# Nanobody mutations at the surface of 5-formyltetrahydrofolate cyclo-ligase

The target is a bacterial 5-formyltetrahydrofolate cyclo-ligase, an enzyme of folate metabolism. The site is mostly helical, with a short loop near the C-terminus alongside.

Target sequence: MRDEGLVPAITTKQKLRRHFRQLRREQSCLFPAIRAAVEADMEAAHRPLSSDQMIGIYWPLADEVDLRALRQQGPVALPVADGQGGLVYRHWAVDSENAQILKPDGCGIPAPAEGRTLRPEQLACLLVPALAIDRQGVRLGYGGGYYDRLRQQTPWRAVRALAVLSSACITDTPLPRDPWDIPFDGWISEQGPGRPQGTTAS

Starting nanobody: QLQLVESGGGLVQAGGSLRLSCTASGSVKGMGWFRQGPGKEREFVAYIRVSNGRTYYADSVKGRFTISRDNAKNTLYLQMNSLKSEDTAVYYCAAIDGENPSKLVWGKGTRVTVSS

Co-folded model of the target and the binder:
């Protein structure tokens, strides 16, 4: 029985998540600097948006960079989880400052309760939280697979996906990747934007 | 071990200016200033990315504070102008260790008191 090969792989992901959760927590004082870097990159690199496009952000958990102020630069969308592994995006309207238009989604995260589901071409990019990312763009998330499932759909593969995290969590050590996972197009940290590179990067 | 030494704190009248310094003993990838006011949590003030000098500021200090760095001296500066009583705090230098980028290192802090 060759459980050792399988068990180390499963244990490796769990150990990596624990490690990077701790590291992210230790780096949380840098979150305002990361937010500022994201704001600058969105202003410089994603201007102008087409008239029907917006930036996909996320509702921040306690240990995540808070990007909600991006609404002040232009239109943003929030993910809405169905609780069954599915994810869609809906516009988070600026003139709706009332919290009553956001309700817990299928995973208990505040999300727009009403409005049209956005098509992938309406998203200029997706800003996505991550525990870690490697130099090839392999993201380590929380294990629910929501972003991975979304990006397996062909129209969503075309939308740029950028991880938002501390530079301490950008690892030179390759992260475990399932064959169906699509590497992210890059990341933004307090060091600014980064892109996947060849084996000699950094 | 990377060490950070702040200096330049003191007592200053509202409307005045003060310049803080922070010297790093080794390689860094980024440096920043943070502060903790009385009864408040530590908050971000300003950050500079070493590789290209890009700077970032908290909204509360934009236009009044300037972060800069002398690469040759490995020294971070914070020029604080138009000081307000709300700027009273212990100011901490922090740096991303260049040899161990997963490590964030803090100075001991320097006290700034702005009198009204």
């Amino acid at each position: 029985m060759r459980d050792e090969g399988l068990v180390p792989a499963i244990t490796t992901k769990q150990k990596l998540r624990r490690h990077f959760r701790q590291l992210r927590r230790e780096q949380s004082c840098l979150f305002p600097a990361i937010r500022a870097a994201v704001e600058a990159d969105m202003e410089a690199a994603h201007r102008p948006l087409s008239s029907d496009q917006m930036i996909g952000i996320y509702w921040p958990l306690a240990d995540e960079v808070d990007l909600r102020a991006l609404r002040q630069q232009g239109p943003v969308a929030l993910p809405v989880a169905d609780g069954q592994g599915g994810l869609v995006y809906r516009h988070w309207a600026v003139d709706s400052e009332n919290a009553q238009i956001l309700k817990p989604d299928g995973c208990g995260i505040p999300a727009p309760a009403e409005g049209r589901t956005l098509r992938p071409e309406q998203l200029a990019c997706l800003l996505v939280p991550a525990l870690a990312i490697d130099r090839q763009g392999v993201r380590l998330g929380y294990g629910g697979g929501y972003y991975d499932r979304l990006r397996q759909q062909t129209p969503w593969r075309a939308v740029r996906a950028l991880a938002v995290l501390s530079s301490a969590c950008i690892t030179d050590t390759p992260l475990p990747r399932d064959p169906w996972d699509i590497p992210f197009d890059g990341w933004i940290s307090e060091q600014g934007p980064g892109r996947p590179q060849g084996t000699t990067a950094s | 071990q990377l060490q950070l030494v702040e200096s330049g704190g003191g007592l200053v009248q509202a409307g005045g200016s003060l310049r803080l310094s922070c010297t790093a003993s080794g390689s860094v990838k980024g440096m920043g200033w943070f502060r903790q006011g009385p009864g408040k949590e530590r908050e971000f003030v300003a950050y500079i990315r070493v590789s290209n000098g890009r700077t970032y500021y908290a909204d509360s200090v934009k236009g009044r504070f300037t972060i800069s760095r002398d690469n040759a001296k490995n020294t971070l500066y914070l020029q604080m102008n138009s000081l307000k009583s709300e700027d009273t705090a212990v100011y901490y230098c922090a740096a991303i260790d260049g040899e161990n980028p997963s490590k964030l290192v803090w100075g001991k802090g320097t006290r700034v008191t702005v009198s009204s």

Numbering is sequential along each chain and follows no antibody scheme. On the target, a helical stretch from L23 to A40 presents C29, L30, P32 and several alanines. S167 and A168 add a second helical patch, and the loop contributes E190, Q191 and G192. All mutations are in the nanobody. The structures and binding outcomes are computed predictions, with no laboratory measurement of affinity behind them.

1. With the starting nanobody as the current lead, I96W enlarges a CDR3 residue that packs against the target's L30 and E190. The result is a large predicted loss. The model cannot place this design with confidence, so there are no new contacts to inspect, but the rigid indole is probably a poor match for a space that accommodates isoleucine.

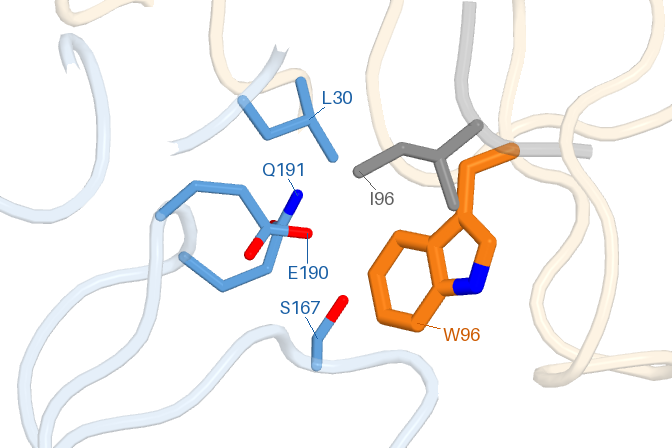
I96W beside target L30, S167, E190 and Q191, with the old side chain gray, the new one orange and target residues blue. Each close-up shows one of several predicted models, with close polar atoms joined by dashes; the description keeps to bonds found in a majority of the models.

2. Y56W alters the strand just past the CDR2 loop, where tyrosine lies against target A36 and A37. The modelled interaction gets much weaker, and no reliable binding mode emerges. Alanines leave the helix surface shallow, so a larger ring may have nowhere to go without pushing the partners apart.

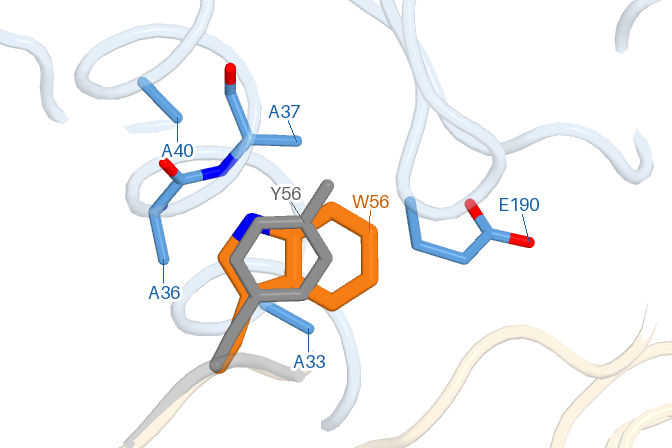
Y56W laid onto the earlier design's pose, near target A33, A36, A37 and A40.

3. G30S adds a small polar side chain in CDR1, where glycine only grazes target Q191. By the model, this design is far less likely to bind, and its position on the target is uncertain. Either there is little room for a side chain, or the loop may need a backbone conformation that glycine adopts most easily.

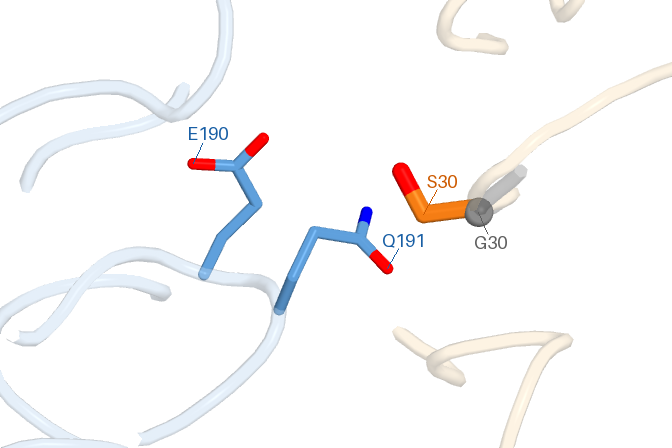
G30S superimposed on the earlier design's pose, with target E190 and Q191.

4. I96M replaces the isoleucine resting on target L30 and E190 with a flexible, unbranched side chain. It is predicted to bind much more weakly and gives no dependable complex. Methionine is hydrophobic and similar in volume, so this result and the tryptophan together suggest that isoleucine's compact, branched shape matters.

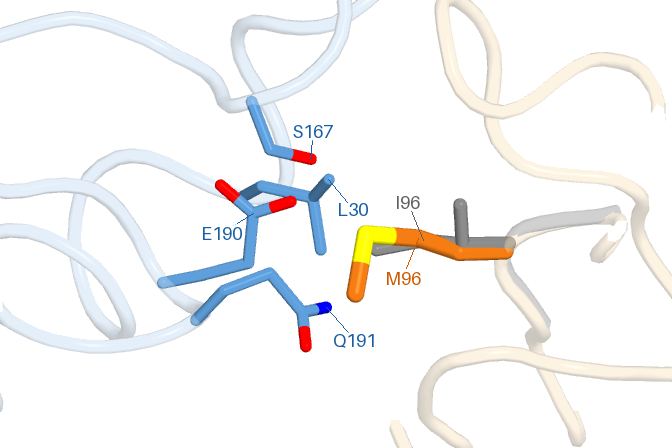
I96M laid onto the earlier design's pose, among target L30, S167, E190 and Q191.

5. K29A trims a CDR1 lysine that makes only glancing contact with target Q191. This is a predicted loss, though a smaller one than those before it, and the docking becomes uncertain. So slight a contact hardly explains the result, although the positive charge might help near the target's acidic E190.

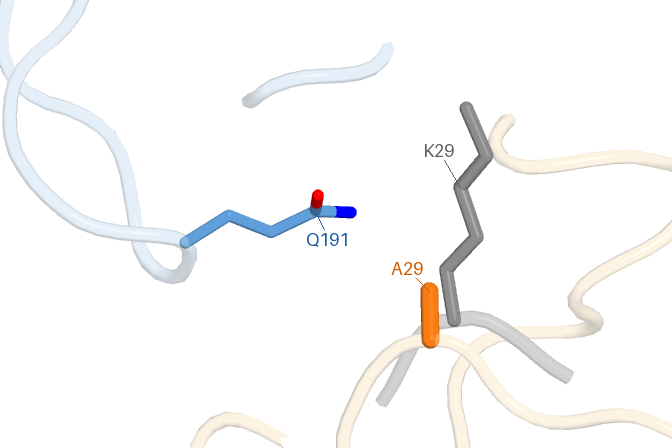
K29A shown with target Q191.

6. G30R puts a long, charged side chain on the glycine that skims target Q191. The predicted loss is large, with no well-defined complex. Since serine and arginine differ so much yet fare alike, the likely problem is giving up glycine's small size or backbone freedom.

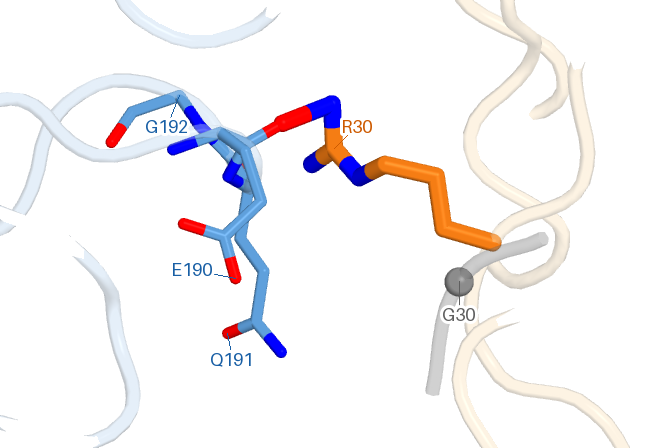
G30R beside target E190, Q191 and G192.

7. R49L changes a CDR2 arginine that lies against target Q191 and hydrogen-bonds to its backbone. The modelled interaction weakens sharply, and the nanobody has no settled orientation. Leucine's side chain cannot donate a hydrogen bond and presumably suits this polar loop poorly.

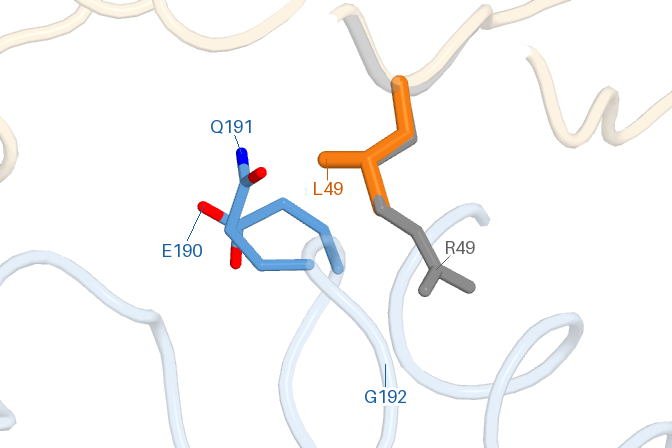
R49L overlaid on the earlier design's pose, next to target E190, Q191 and G192.

8. S102T adds a methyl group to a CDR3 serine that touches target L23 and hydrogen-bonds through its own backbone to target Q27. This design is predicted to bind more tightly and becomes the current lead. T102 keeps the hydrogen bond, while its packing shifts to target A168. The methyl plausibly fills a small gap, and the branched side chain may also steady the loop.

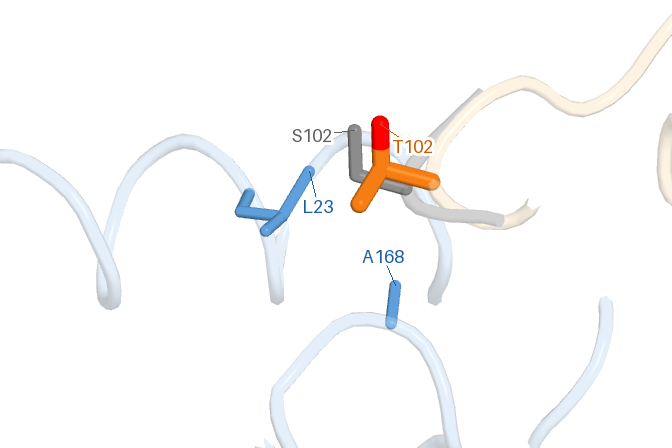
S102T with target L23 and A168.

9. Y47R is made on the S102T background, at the start of CDR2. Here the tyrosine packs against target L30, A33 and E190 and hydrogen-bonds to target Q191. Binding becomes far less likely by the model, which finds no trustworthy arrangement. Arginine could in principle pair with the glutamate, but probably cannot replace a flat ring that spans helix and loop.

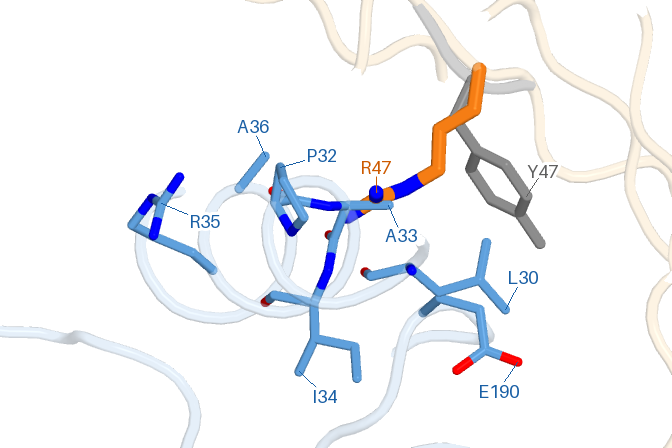
Y47R laid onto the earlier design's pose, with target residues including L30, P32, A33 and E190.

10. Y47H substitutes a smaller ring for the same tyrosine, which contacts target L30, A33, E190 and Q191. A large predicted loss follows, and the new contacts cannot be assigned. Histidine is aromatic and can form hydrogen bonds, but it likely lacks the reach and hydrophobic surface needed here.

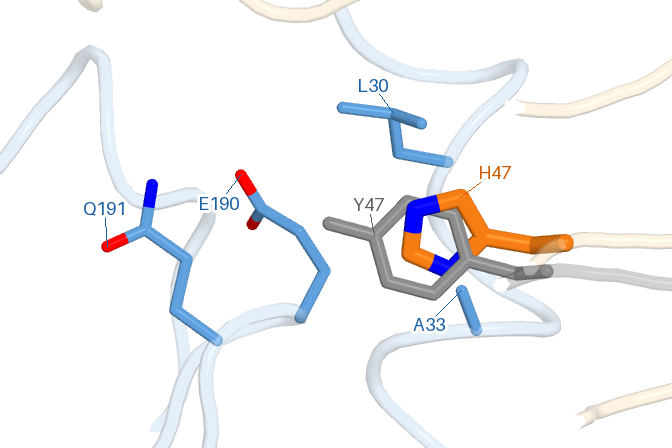
Y47H among target L30, A33, E190 and Q191.

11. L104F places an aromatic ring near the end of CDR3, where leucine meets target L30. The design is predicted to bind much more weakly, with no convincing placement. Both side chains are hydrophobic, so I suspect shape: a flat phenyl ring may not fit where the two leucines mesh.

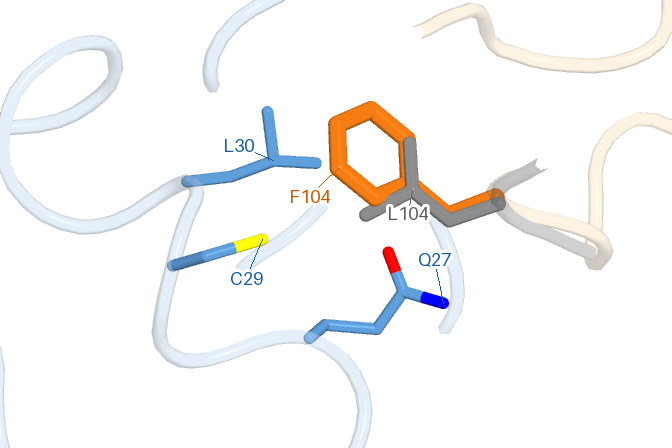
L104F superimposed on the earlier design's pose, beside target Q27, C29 and L30.

12. P101G replaces a CDR3 proline that only brushes target A168. The modelled interaction gets far weaker and its geometry is unresolved. That marginal contact explains little. More likely, proline restrains the loop that presents the nanobody's T102 and L104, and glycine leaves it too mobile.

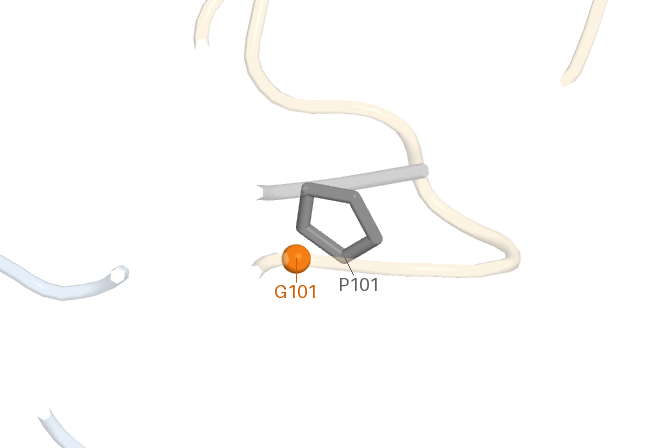
P101G, with no target residue close enough to be drawn.

13. N52D introduces a negative charge in the CDR2 loop, at an asparagine with no consistent target contact. The outcome is a predicted gain, and the current lead is now S102T/N52D. The aspartate makes no lasting contact either, so the interface offers no direct explanation. An effect on loop conformation or overall charge is possible.

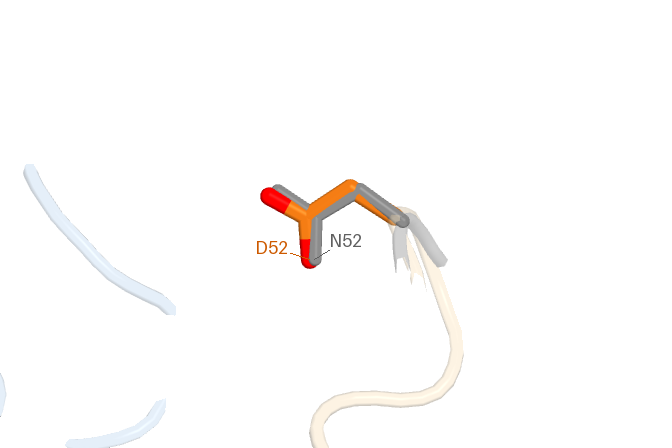
N52D, with no target residue near enough to appear.

14. Y56S exchanges the tyrosine lying on target A36 and A37 for a much smaller residue. The modelled interaction gets stronger, making S102T/N52D/Y56S the current lead. Serine only grazes target A33 and A36, but the nanobody's Y47 gains a hydrogen bond to the backbone of target E190. Taken with Y56W, this suggests that bulk here hinders the fit, and that removing it lets Y47 settle against the target loop.

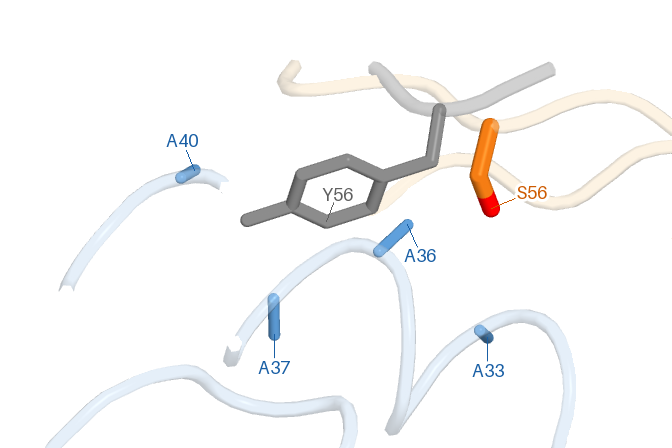
Y56S facing target A33, A36, A37 and A40.

15. Y47L puts an aliphatic side chain in place of the tyrosine, which now packs against target L30, A33 and E190 and hydrogen-bonds to both Q191 and the E190 backbone. The model makes this design far less likely to bind and cannot dock it reliably. Leucine offers hydrophobic surface but no hydroxyl. Considering arginine and histidine too, the position seems to need tyrosine's combination of ring, length and polar tip.

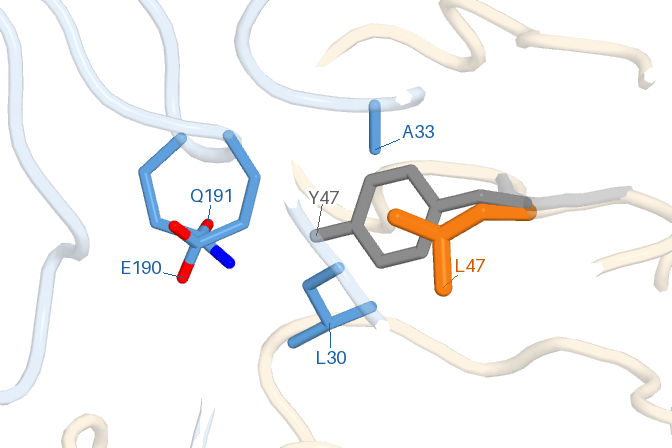
Y47L laid onto the earlier design's pose, with target L30, A33, E190 and Q191.

16. R49L is now made in the current lead, where the arginine still rests on target Q191 but no longer shows its hydrogen bond to the backbone. Again the predicted loss is large and the complex poorly defined. That bond therefore seems not to be the whole explanation, and arginine's polarity, charge or reach probably counts as well.

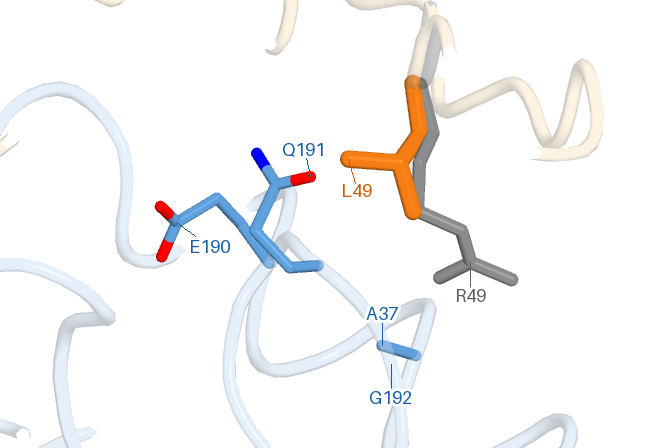
R49L overlaid on the earlier design's pose, near target A37, E190, Q191 and G192.

17. L104G removes the side chain that packs against target L30. Predicted binding is much weaker, and no clear binding mode remains. Glycine presumably leaves a hydrophobic gap and loosens CDR3. Alongside L104F, this points to a space sized for leucine.

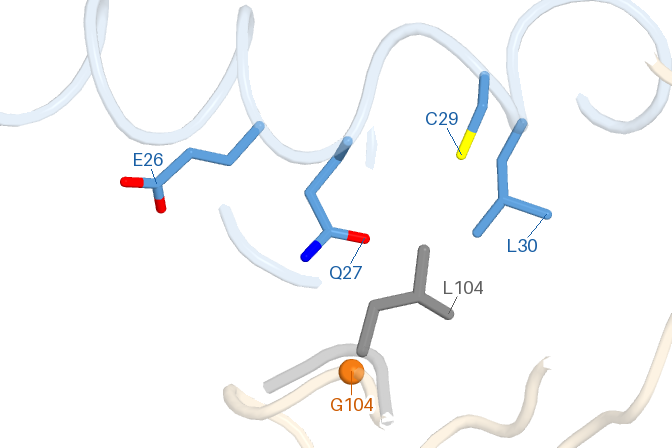
L104G superimposed on the earlier design's pose, beside target E26, Q27, C29 and L30.

18. R49S swaps the arginine lying against target Q191 for a short polar residue. The design is predicted to bind more weakly, though the drop is smaller than with leucine. Serine makes only faint contact with target E190 and Q191. Elsewhere, the nanobody's F44 picks up packing on target A33, while its Y47 loses the hydrogen bond to the target's E190 backbone. Serine may be more compatible with this polar loop than leucine, yet too short to support the same fit as arginine.

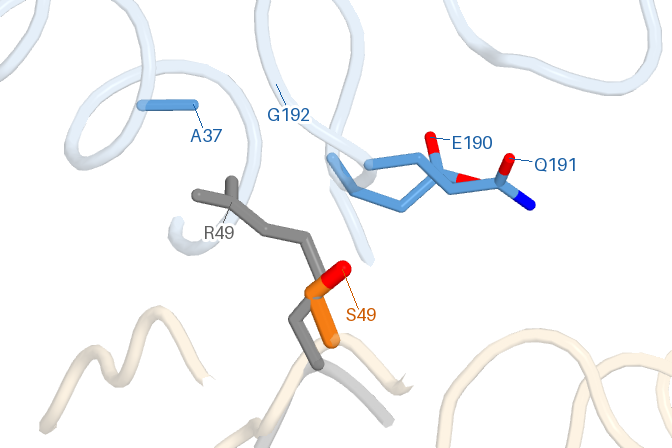
R49S with target A37, E190, Q191 and G192.

The best design overall is design 14, N52D/Y56S/S102T. It is predicted to bind much more tightly than the starting nanobody, and its interface is modelled with confidence.

Final sequence: QLQLVESGGGLVQAGGSLRLSCTASGSVKGMGWFRQGPGKEREFVAYIRVSDGRTSYADSVKGRFTISRDNAKNTLYLQMNSLKSEDTAVYYCAAIDGENPTKLVWGKGTRVTVSS

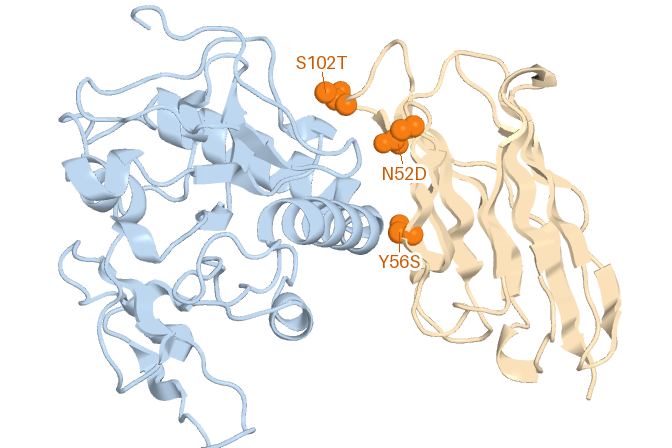
The whole final complex, with the target pale blue, the nanobody pale orange and the side chains changed by N52D/Y56S/S102T as orange spheres.

The predictions favor a binder that fits hydrophobic side chains closely against the target's helical surface and meets its loop with polar groups. The nanobody's Y47 does both, covering target L30 and A33 while hydrogen-bonding to target Q191 and the E190 backbone. Its I96 and L104 supply branched aliphatic packing around target L30, and its R49 lays a long, charged side chain against target Q191. The framework aromatics complete the interface, F34 and W106 on target C29 and F44 on target P32, although no mutation tests them.

Around this core, the model prefers threonine at nanobody position 102, which in the final complex touches target L23 and A168 and keeps its backbone hydrogen bond to target Q27. It also prefers a small serine at 56 and, for reasons the contacts do not reveal, aspartate at 52. The nanobody mutations to avoid are those that add bulk at 56, alter the size or shape of I96 or L104, or replace Y47 or R49. The predictions also favor keeping its K29, G30 and P101, even though they make very little contact with the target.